Client: The target is a YafQ family toxin from a type II toxin-antitoxin system of Verrucomicrobiota: MRRLVRTSQFKRDFKKRILIAADEVALADVLDRLVAGAPFEPRHRDHSVKGTRDRIRDCHVKSDLVLLYQIEGDIVILRRLGTHSDLFE

The starting nanobody is: QVQLVESGGGLVRTGGSLRLSCAASGSILFIREVKWYRQAPGLQREWIATISLSEPPKYASSVEGRFTGSRENEETVYLYLNNLEPEDTAVYYCEVKLFVGGKSYWGQGTQVTVSS

Computed backbone of the complex, before any changes:
């Protein structure tokens, strides 16, 4: 089982974002999988983010909700949460 | 493991205010929802408030307008108790649901005593 760590930027992203109930459920599912080391579904389109030194990954929690995260040993680092536009533009 | 701590109870006079806090610590800490309960001596535990991420706070009619829940961050939730009355004397508990695991956790409670 992995541990969760949140960056300061993730905490800011999370604080300013209003989750509806469906987003909350979807995020809980993604986090459960990350902590357990369980595989994602195709809809999550989990992939590495090009051009980063920190091996950051992109997971689509929902169609317009993206989690940027990183695995370091037994730690899941939650880095960003937002729309693709918010995170990459 | 997850450890849950309620705090902020105490002795106050009628009309006084207190701030209760519910704080969780642990390796998978990420609060999803907090429910507050209270139990007066000889009575059943009663639900009084629900503070969640995705919906406005909800309150039992007995405390609505006087108690206010708020989230400071994903690790701590507060319950503000205003215009306290002797009938509010009880042990106050929080039940915390985390994002990971779907399990609820309970604290040991914090005593609130309201004097005339």

Where do they meet?

Consultant: The site spans target strand residues Arg3, Leu4 and Arg6, a helical surface including Phe14, Glu24, Leu31 and Val35, and the loop at Leu19 and Ile20. All three binder CDR loops take part, along with framework glutamates. Numbering is sequential along each chain, without an antibody scheme. Every structure and outcome here comes from comparing computed models, not from measurement.

Client: What does Arg32Val do in CDR1?

Consultant: Predicted affinity is lower. Arg32 lies against target Glu24 and forms a salt bridge with it, which a short, uncharged valine cannot do. The variant has no reliable pose, and the starting design remains the current lead.

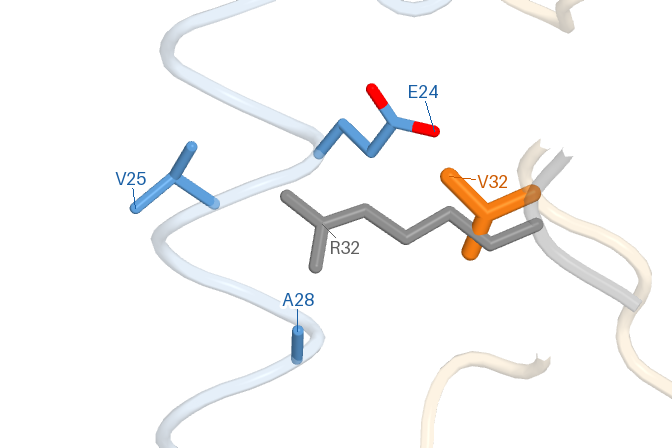
Arg32Val near target Glu24, Val25 and Ala28, with the old side chain gray, the new one orange and target residues blue. These views use one predicted model apiece and draw its polar contacts as dashes; the description keeps to bonds found in a majority of the models.

Client: And Leu53Asp in CDR2?

Consultant: It is predicted to be very damaging. Leu53 rests on target Phe14, and a carboxylate is probably a poor partner for that nonpolar ring. The variant cannot be placed with confidence.

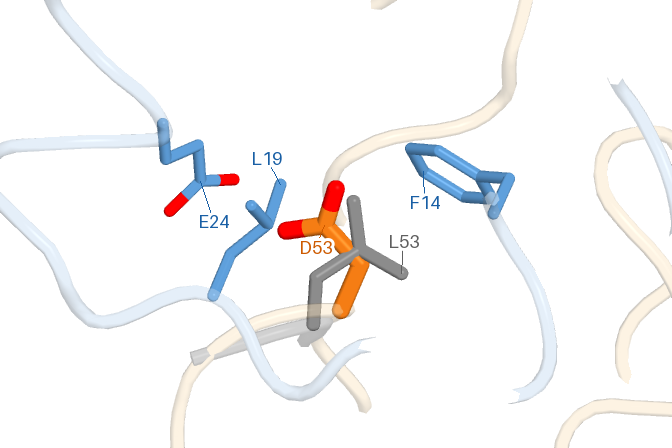
Leu53Asp, laid onto the earlier pose, near target Phe14, Leu19 and Glu24.

Client: What about Phe30Met and Arg32Leu in CDR1, plus Leu53Val?

Consultant: Predicted affinity falls sharply. These swaps alter Phe30's packing against target Arg6, Phe10, Phe14 and Leu31, remove the salt bridge to Glu24, and shorten another partner of Phe14. No dependable pose emerges, and their effects cannot be separated.

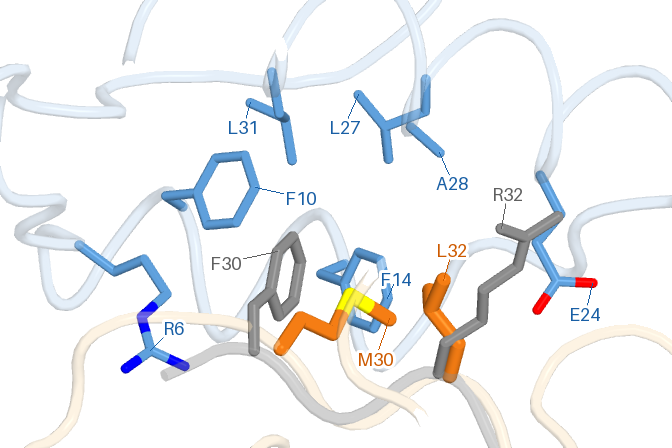
Phe30Met and Arg32Leu, laid onto the earlier pose, near target Phe14, Glu24 and Leu31.

Client: How do Leu29Ala, Ser54Thr and Phe99Leu fare, one in each CDR?

Consultant: The modelled interface improves, and this becomes the current lead. Ala29 keeps the backbone hydrogen bond to target Arg6, which needs no long side chain. Thr54 retains serine's hydrogen bond to target Glu24 and extends its packing from Ile20 to Leu19, Ala21 and Glu24. Leu99 covers less than phenylalanine did, chiefly target Leu27 and Ala28. Threonine's extra methyl may help, but the credit belongs to the set.

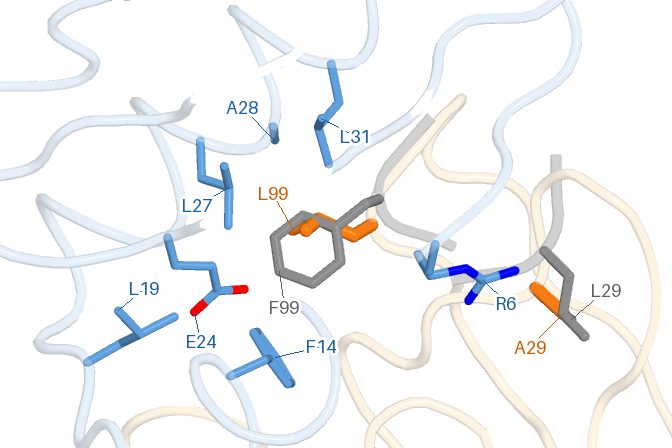
Phe99Leu and Leu29Ala near target Arg6, Leu27 and Ala28.

Client: What if that design takes Arg32Leu, with Leu99Ile and Gly101Ser in CDR3?

Consultant: The round is predicted to weaken binding greatly. It removes the salt bridge to target Glu24, changes the branching against target Leu27 and Ala28, and adds a side chain where the binder's backbone bonds to target Asp32. With the pose uncertain, any of these could be responsible.

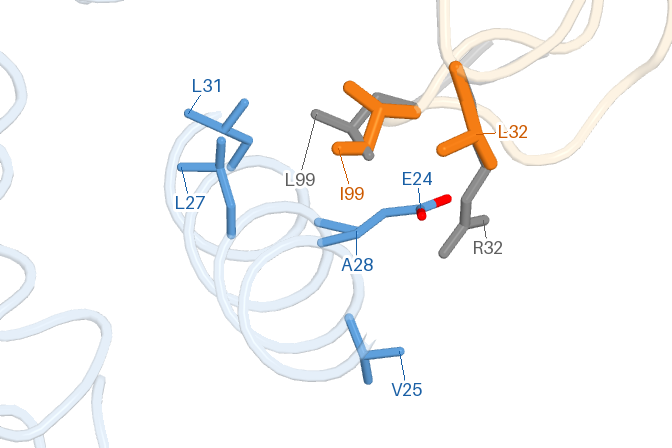
Leu99Ile and Arg32Leu, laid onto the earlier pose, near target Glu24, Leu27 and Ala28.

Client: And Phe30Ile alone?

Consultant: Predicted affinity rises, making this the current lead. Phenylalanine touches target Phe10, Phe14 and Leu31, whereas isoleucine touches Arg6 and Phe14. Binder Ser27 and Glu72 gain backbone hydrogen bonds to target Arg6 and Lys15, respectively, although Thr54 loses its bond to Glu24. The smaller side chain may let the binder settle differently.

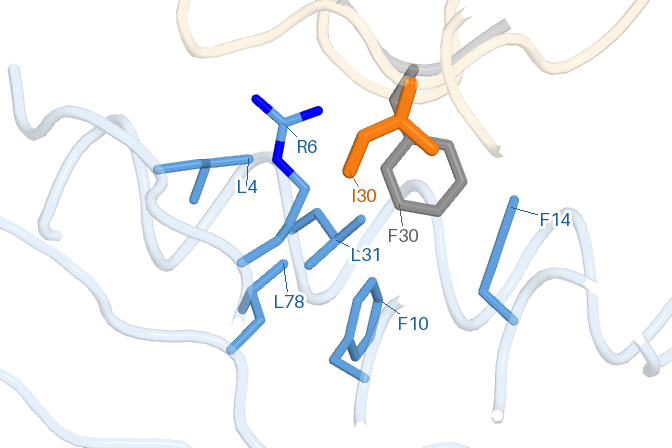
Phe30Ile near target Arg6, Phe10, Phe14 and Leu31.

Client: What happens with Gly101Pro?

Consultant: The modelled interface deteriorates badly. Glycine's backbone hydrogen bond to target Asp32 disappears, and proline finds no lasting contact. Proline lacks an amide hydrogen and restricts the loop, either of which could explain this. Binder Leu99 also loses target Leu31, and gains elsewhere, including Thr54's bond to Glu24, do not compensate.

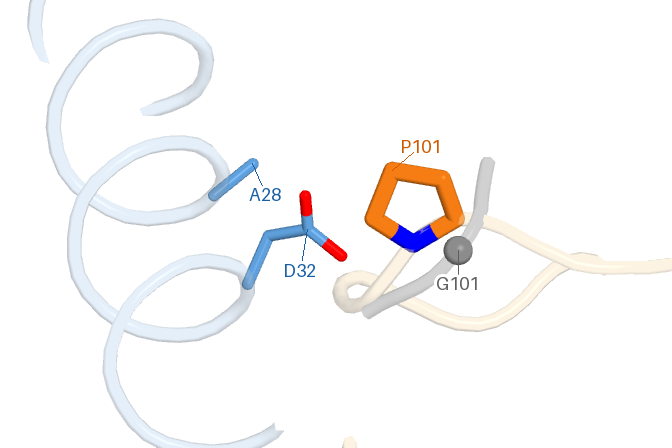
Gly101Pro near target Ala28 and Asp32.

Client: How about Ser27Arg and Ile31Leu, both in CDR1?

Consultant: Predicted affinity is much lower. Ser27 touches target Arg3 and makes a backbone hydrogen bond to Arg6. Arg27 bonds to the target's Leu4 backbone instead and brings positive charge close to Arg3. Repulsion is a plausible cause. Binder position 31 has no consistent contact either way, though it could affect loop shape.

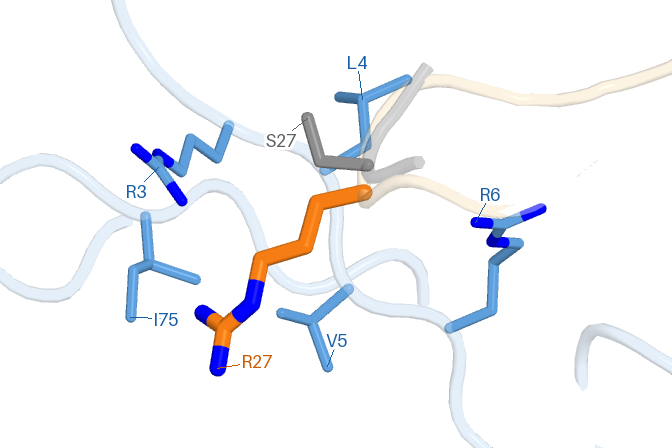
Ser27Arg near target Arg3, Leu4 and Arg6.

Client: What about Ile28Tyr in CDR1 with Glu55Ala in CDR2?

Consultant: The pair is predicted to be advantageous and becomes the current lead. Ile28 only grazes target Leu4 and Val35. Tyrosine packs against both and Arg3, and hydrogen-bonds to the backbone of Arg2, a role suited to a ring with a polar tip. Binder Thr54 regains its bond to Glu24, and Glu72 forms a salt bridge with target Lys15, while Ser27 leaves Arg3. Position 55 has no stable contact before or after, but neither swap is tested alone.

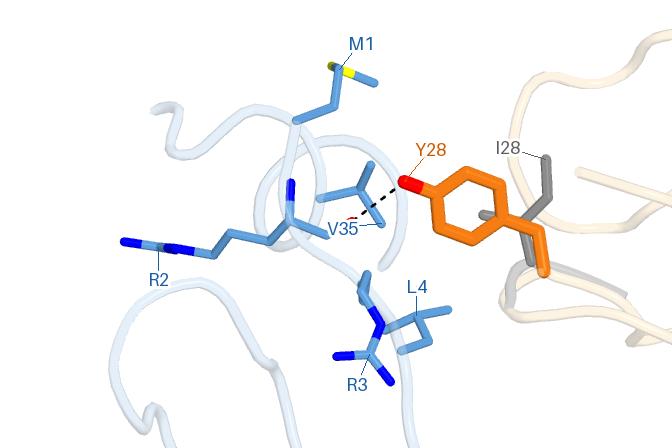
Ile28Tyr near target Arg2, Arg3, Leu4 and Val35.

Client: What do Ser27Leu, Ala29Asp and Thr54Ile do?

Consultant: They are predicted to weaken binding substantially. Leu27 loses serine's hydrogen bonds to target Leu4 and Arg6, and Asp29 merely brushes those residues, without alanine's backbone bond. Binder Gly26 and Tyr28 lose their hydrogen bonds too. Ile54 still packs against the target loop but has no hydroxyl for Glu24. Together, these losses probably explain the drop.

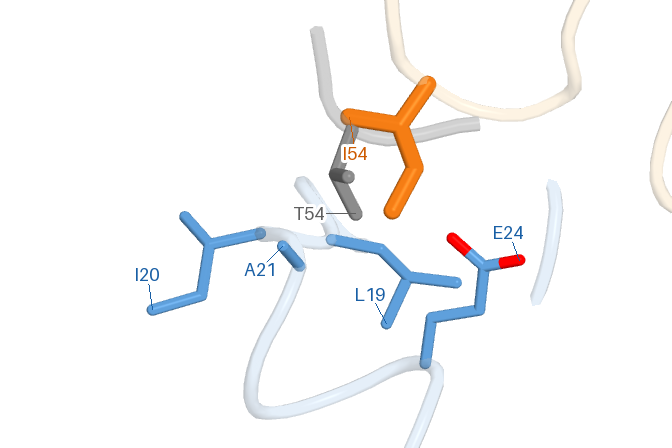
Thr54Ile near target Leu19, Ile20, Ala21 and Glu24.

Client: And Ala29Gly with Ile30Val?

Consultant: Predicted affinity falls steeply. Gly29 loses the backbone bond to target Arg6, and Val30 keeps Phe14 but no longer reaches Arg6. Binder Ser27 also loses its bond to target Leu4. A more flexible, less bulky CDR1 may sit less securely along the strand.

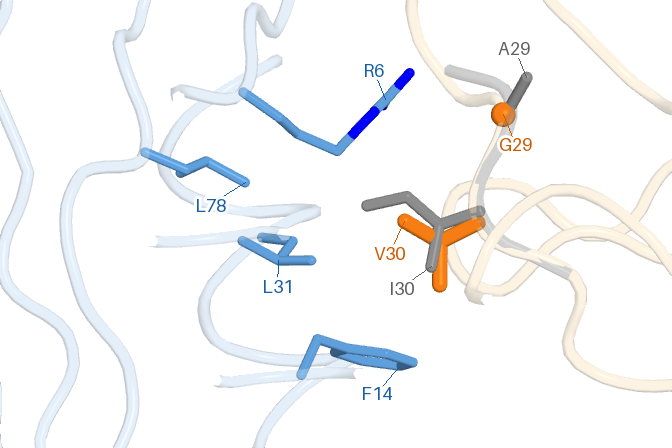
Ile30Val and Ala29Gly near target Arg6 and Phe14.

Client: What about Leu53Val and Thr54Val, with Val100Ile in CDR3?

Consultant: The modelled interface deteriorates markedly. Packing partners are unchanged: target Phe14, Leu19 and Glu24 for position 53, the Leu19 loop and Glu24 for 54, and Leu31 and Val35 for 100. Val53 and binder Arg71 even gain hydrogen bonds to the target backbone. However, Val54 cannot hydrogen-bond to Glu24, and Glu72 loses its salt bridge to Lys15. The contacts only partly explain so large a decline.

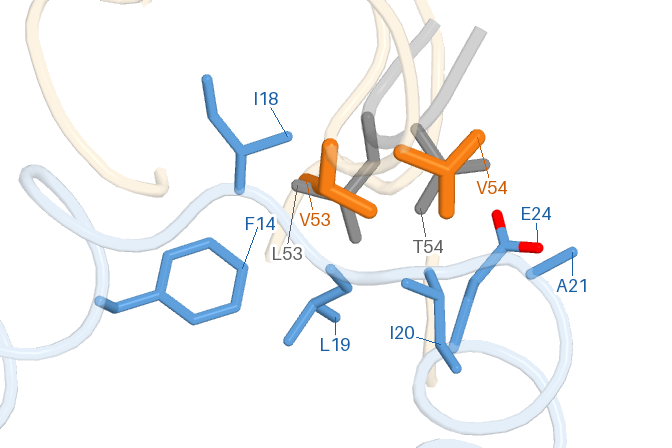
Thr54Val and Leu53Val near target Phe14, Leu19, Ile20 and Glu24.

Client: And Thr54Asp with Val100Ile?

Consultant: The combination is predicted to be highly damaging. It puts an acid where threonine bonds to target Glu24 and enlarges the side chain facing target Leu31 and Val35. No trustworthy pose is found.

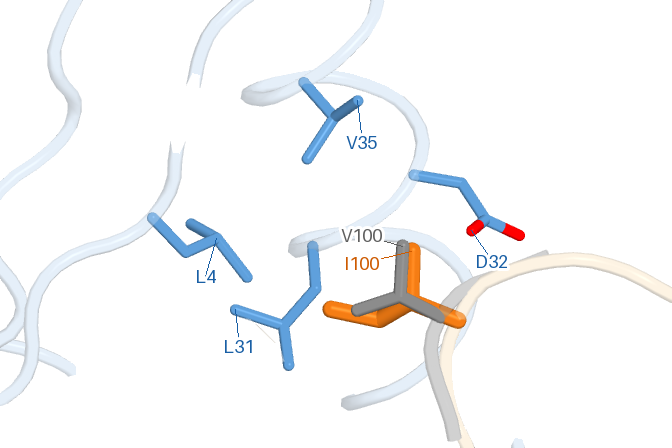
Val100Ile, laid onto the earlier pose, near target Leu31, Asp32 and Val35.

Client: What does Thr54Asp do by itself?

Consultant: Predicted affinity is far lower, again without a reliable pose. Aspartate replaces a hydrogen-bond donor and its methyl with a negative charge beside target Glu24, so repulsion and lost packing are likely. This swap could account for the previous round, leaving Val100Ile's own effect unknown.

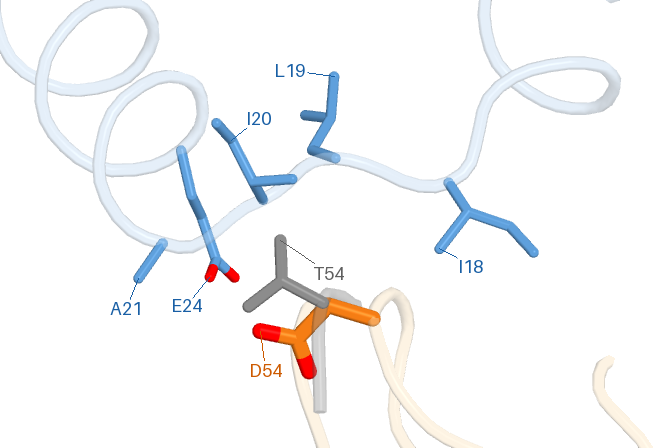
Thr54Asp near target Leu19, Ile20, Ala21 and Glu24.

Client: How do Ala29Trp, Ile30Leu and Gly101Thr fare?

Consultant: The modelled interface deteriorates severely, and the pose is uncertain. Two small residues whose backbones bond to target Arg6 and Asp32 become larger, and the side chain against Phe14 changes shape. Crowding is possible, but no single swap can be blamed.

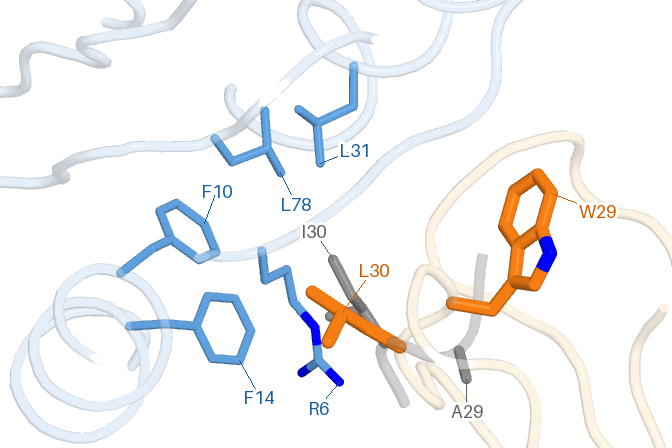
Ile30Leu and Ala29Trp near target Arg6, Phe10 and Phe14.

Client: What about Ile30Leu with Arg32His?

Consultant: The pair is predicted to weaken binding. Leu30 keeps isoleucine's partners, target Arg6 and Phe14, but neighbouring Ala29 loses its backbone bond to Arg6. His32 still touches target Glu24, with a hydrogen bond replacing the salt bridge. A mostly neutral histidine may be a weaker partner for that acid.

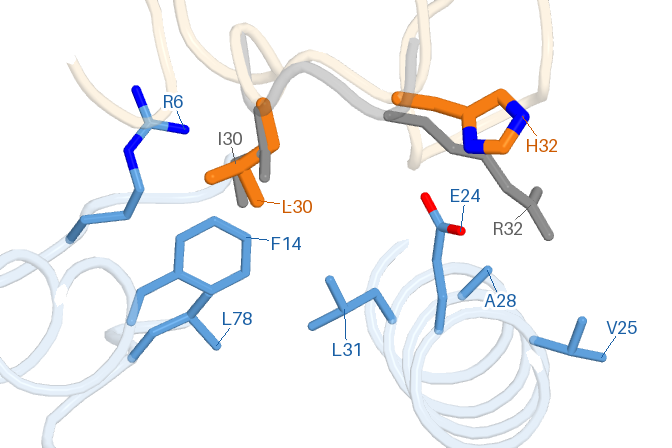
Ile30Leu and Arg32His near target Arg6, Phe14 and Glu24.

Client: And Ile30Thr, Leu53Pro and Leu99Thr?

Consultant: Predicted affinity falls heavily, with no convincing pose. Ile30 and Leu53 both cover target Phe14, and Leu99 lies against target Leu27, Ala28 and Leu31. Two polar threonines and a compact proline probably cover this nonpolar surface poorly.

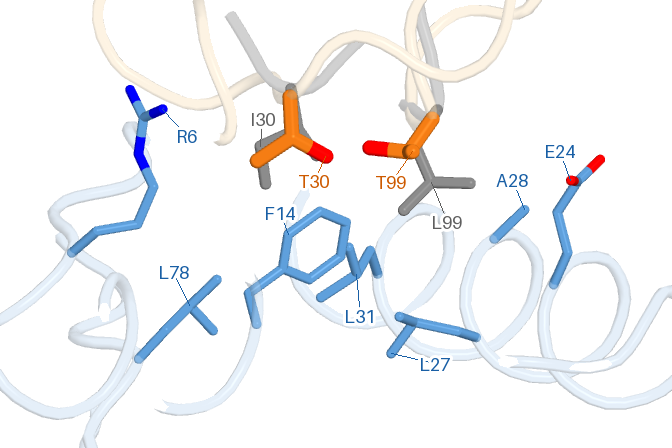
Leu99Thr and Ile30Thr, laid onto the earlier pose, near target Phe14, Leu27, Ala28 and Leu31.

Client: What happens with Ser27Gly, Tyr28Ile and Leu53Pro?

Consultant: They are predicted to be very damaging. Gly27 bonds to the backbone of target Leu4 but loses Arg6. Ile28 keeps only Leu4, giving up tyrosine's contacts with Arg2, Arg3 and Val35. Pro53 retains target Glu24 but leaves Phe14 and Leu19. Binder Gly26 and Thr54 also lose hydrogen bonds, so both CDR1 and CDR2 appear to loosen.

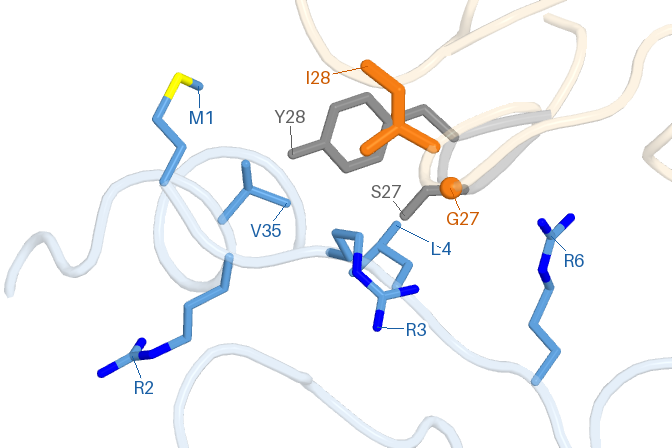
Tyr28Ile and Ser27Gly near target Arg2, Arg3, Leu4, Arg6 and Val35.

Client: Which design is best overall?

Consultant: The one carrying Ile28Tyr, Leu29Ala, Phe30Ile, Ser54Thr, Glu55Ala and Phe99Leu. Its interface is confidently modelled, and its predicted affinity is far higher than at the start.

Its sequence is: QVQLVESGGGLVRTGGSLRLSCAASGSYAIIREVKWYRQAPGLQREWIATISLTAPPKYASSVEGRFTGSRENEETVYLYLNNLEPEDTAVYYCEVKLLVGGKSYWGQGTQVTVSS

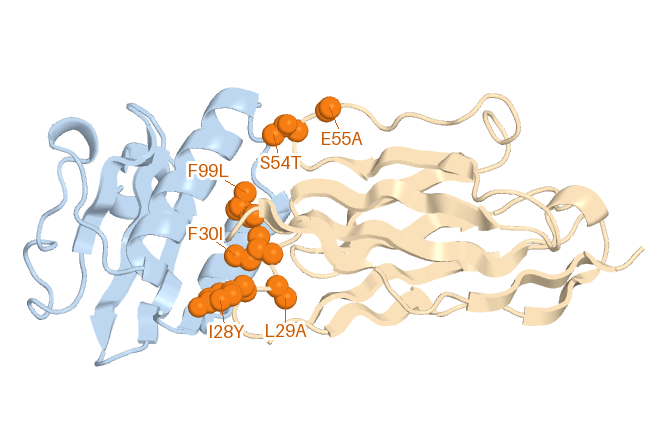
The final complex, with the target pale blue, the binder pale orange and side chains that differ from the start as orange spheres.

Client: So what does this target want from a binder?

Consultant: The predictions favor a CDR1 that hydrogen-bonds along the target strand through Gly26, Ser27 and Ala29, with Tyr28 reaching target Arg2 and Val35. They favor aliphatic side chains over the nonpolar surface: Ile30 and Leu53 on target Phe14, and Leu99 and Val100 around target Leu31. Target Glu24 is best served by a positive Arg32 and the hydroxyl of Thr54. Gly101 offers its backbone to target Asp32, while framework Glu72 pairs with target Lys15, and Glu74 and Glu75 with target Arg6.

The clearest things to avoid, each shown by a single swap, are aspartate at 53 or 54, proline at 101 and valine at 32. Phenylalanine at 30 also fares less well than isoleucine. Positive charge at 27, bulk at 29 and loss of the hydroxyl at 54 look unfavorable too, though that evidence comes from combined swaps.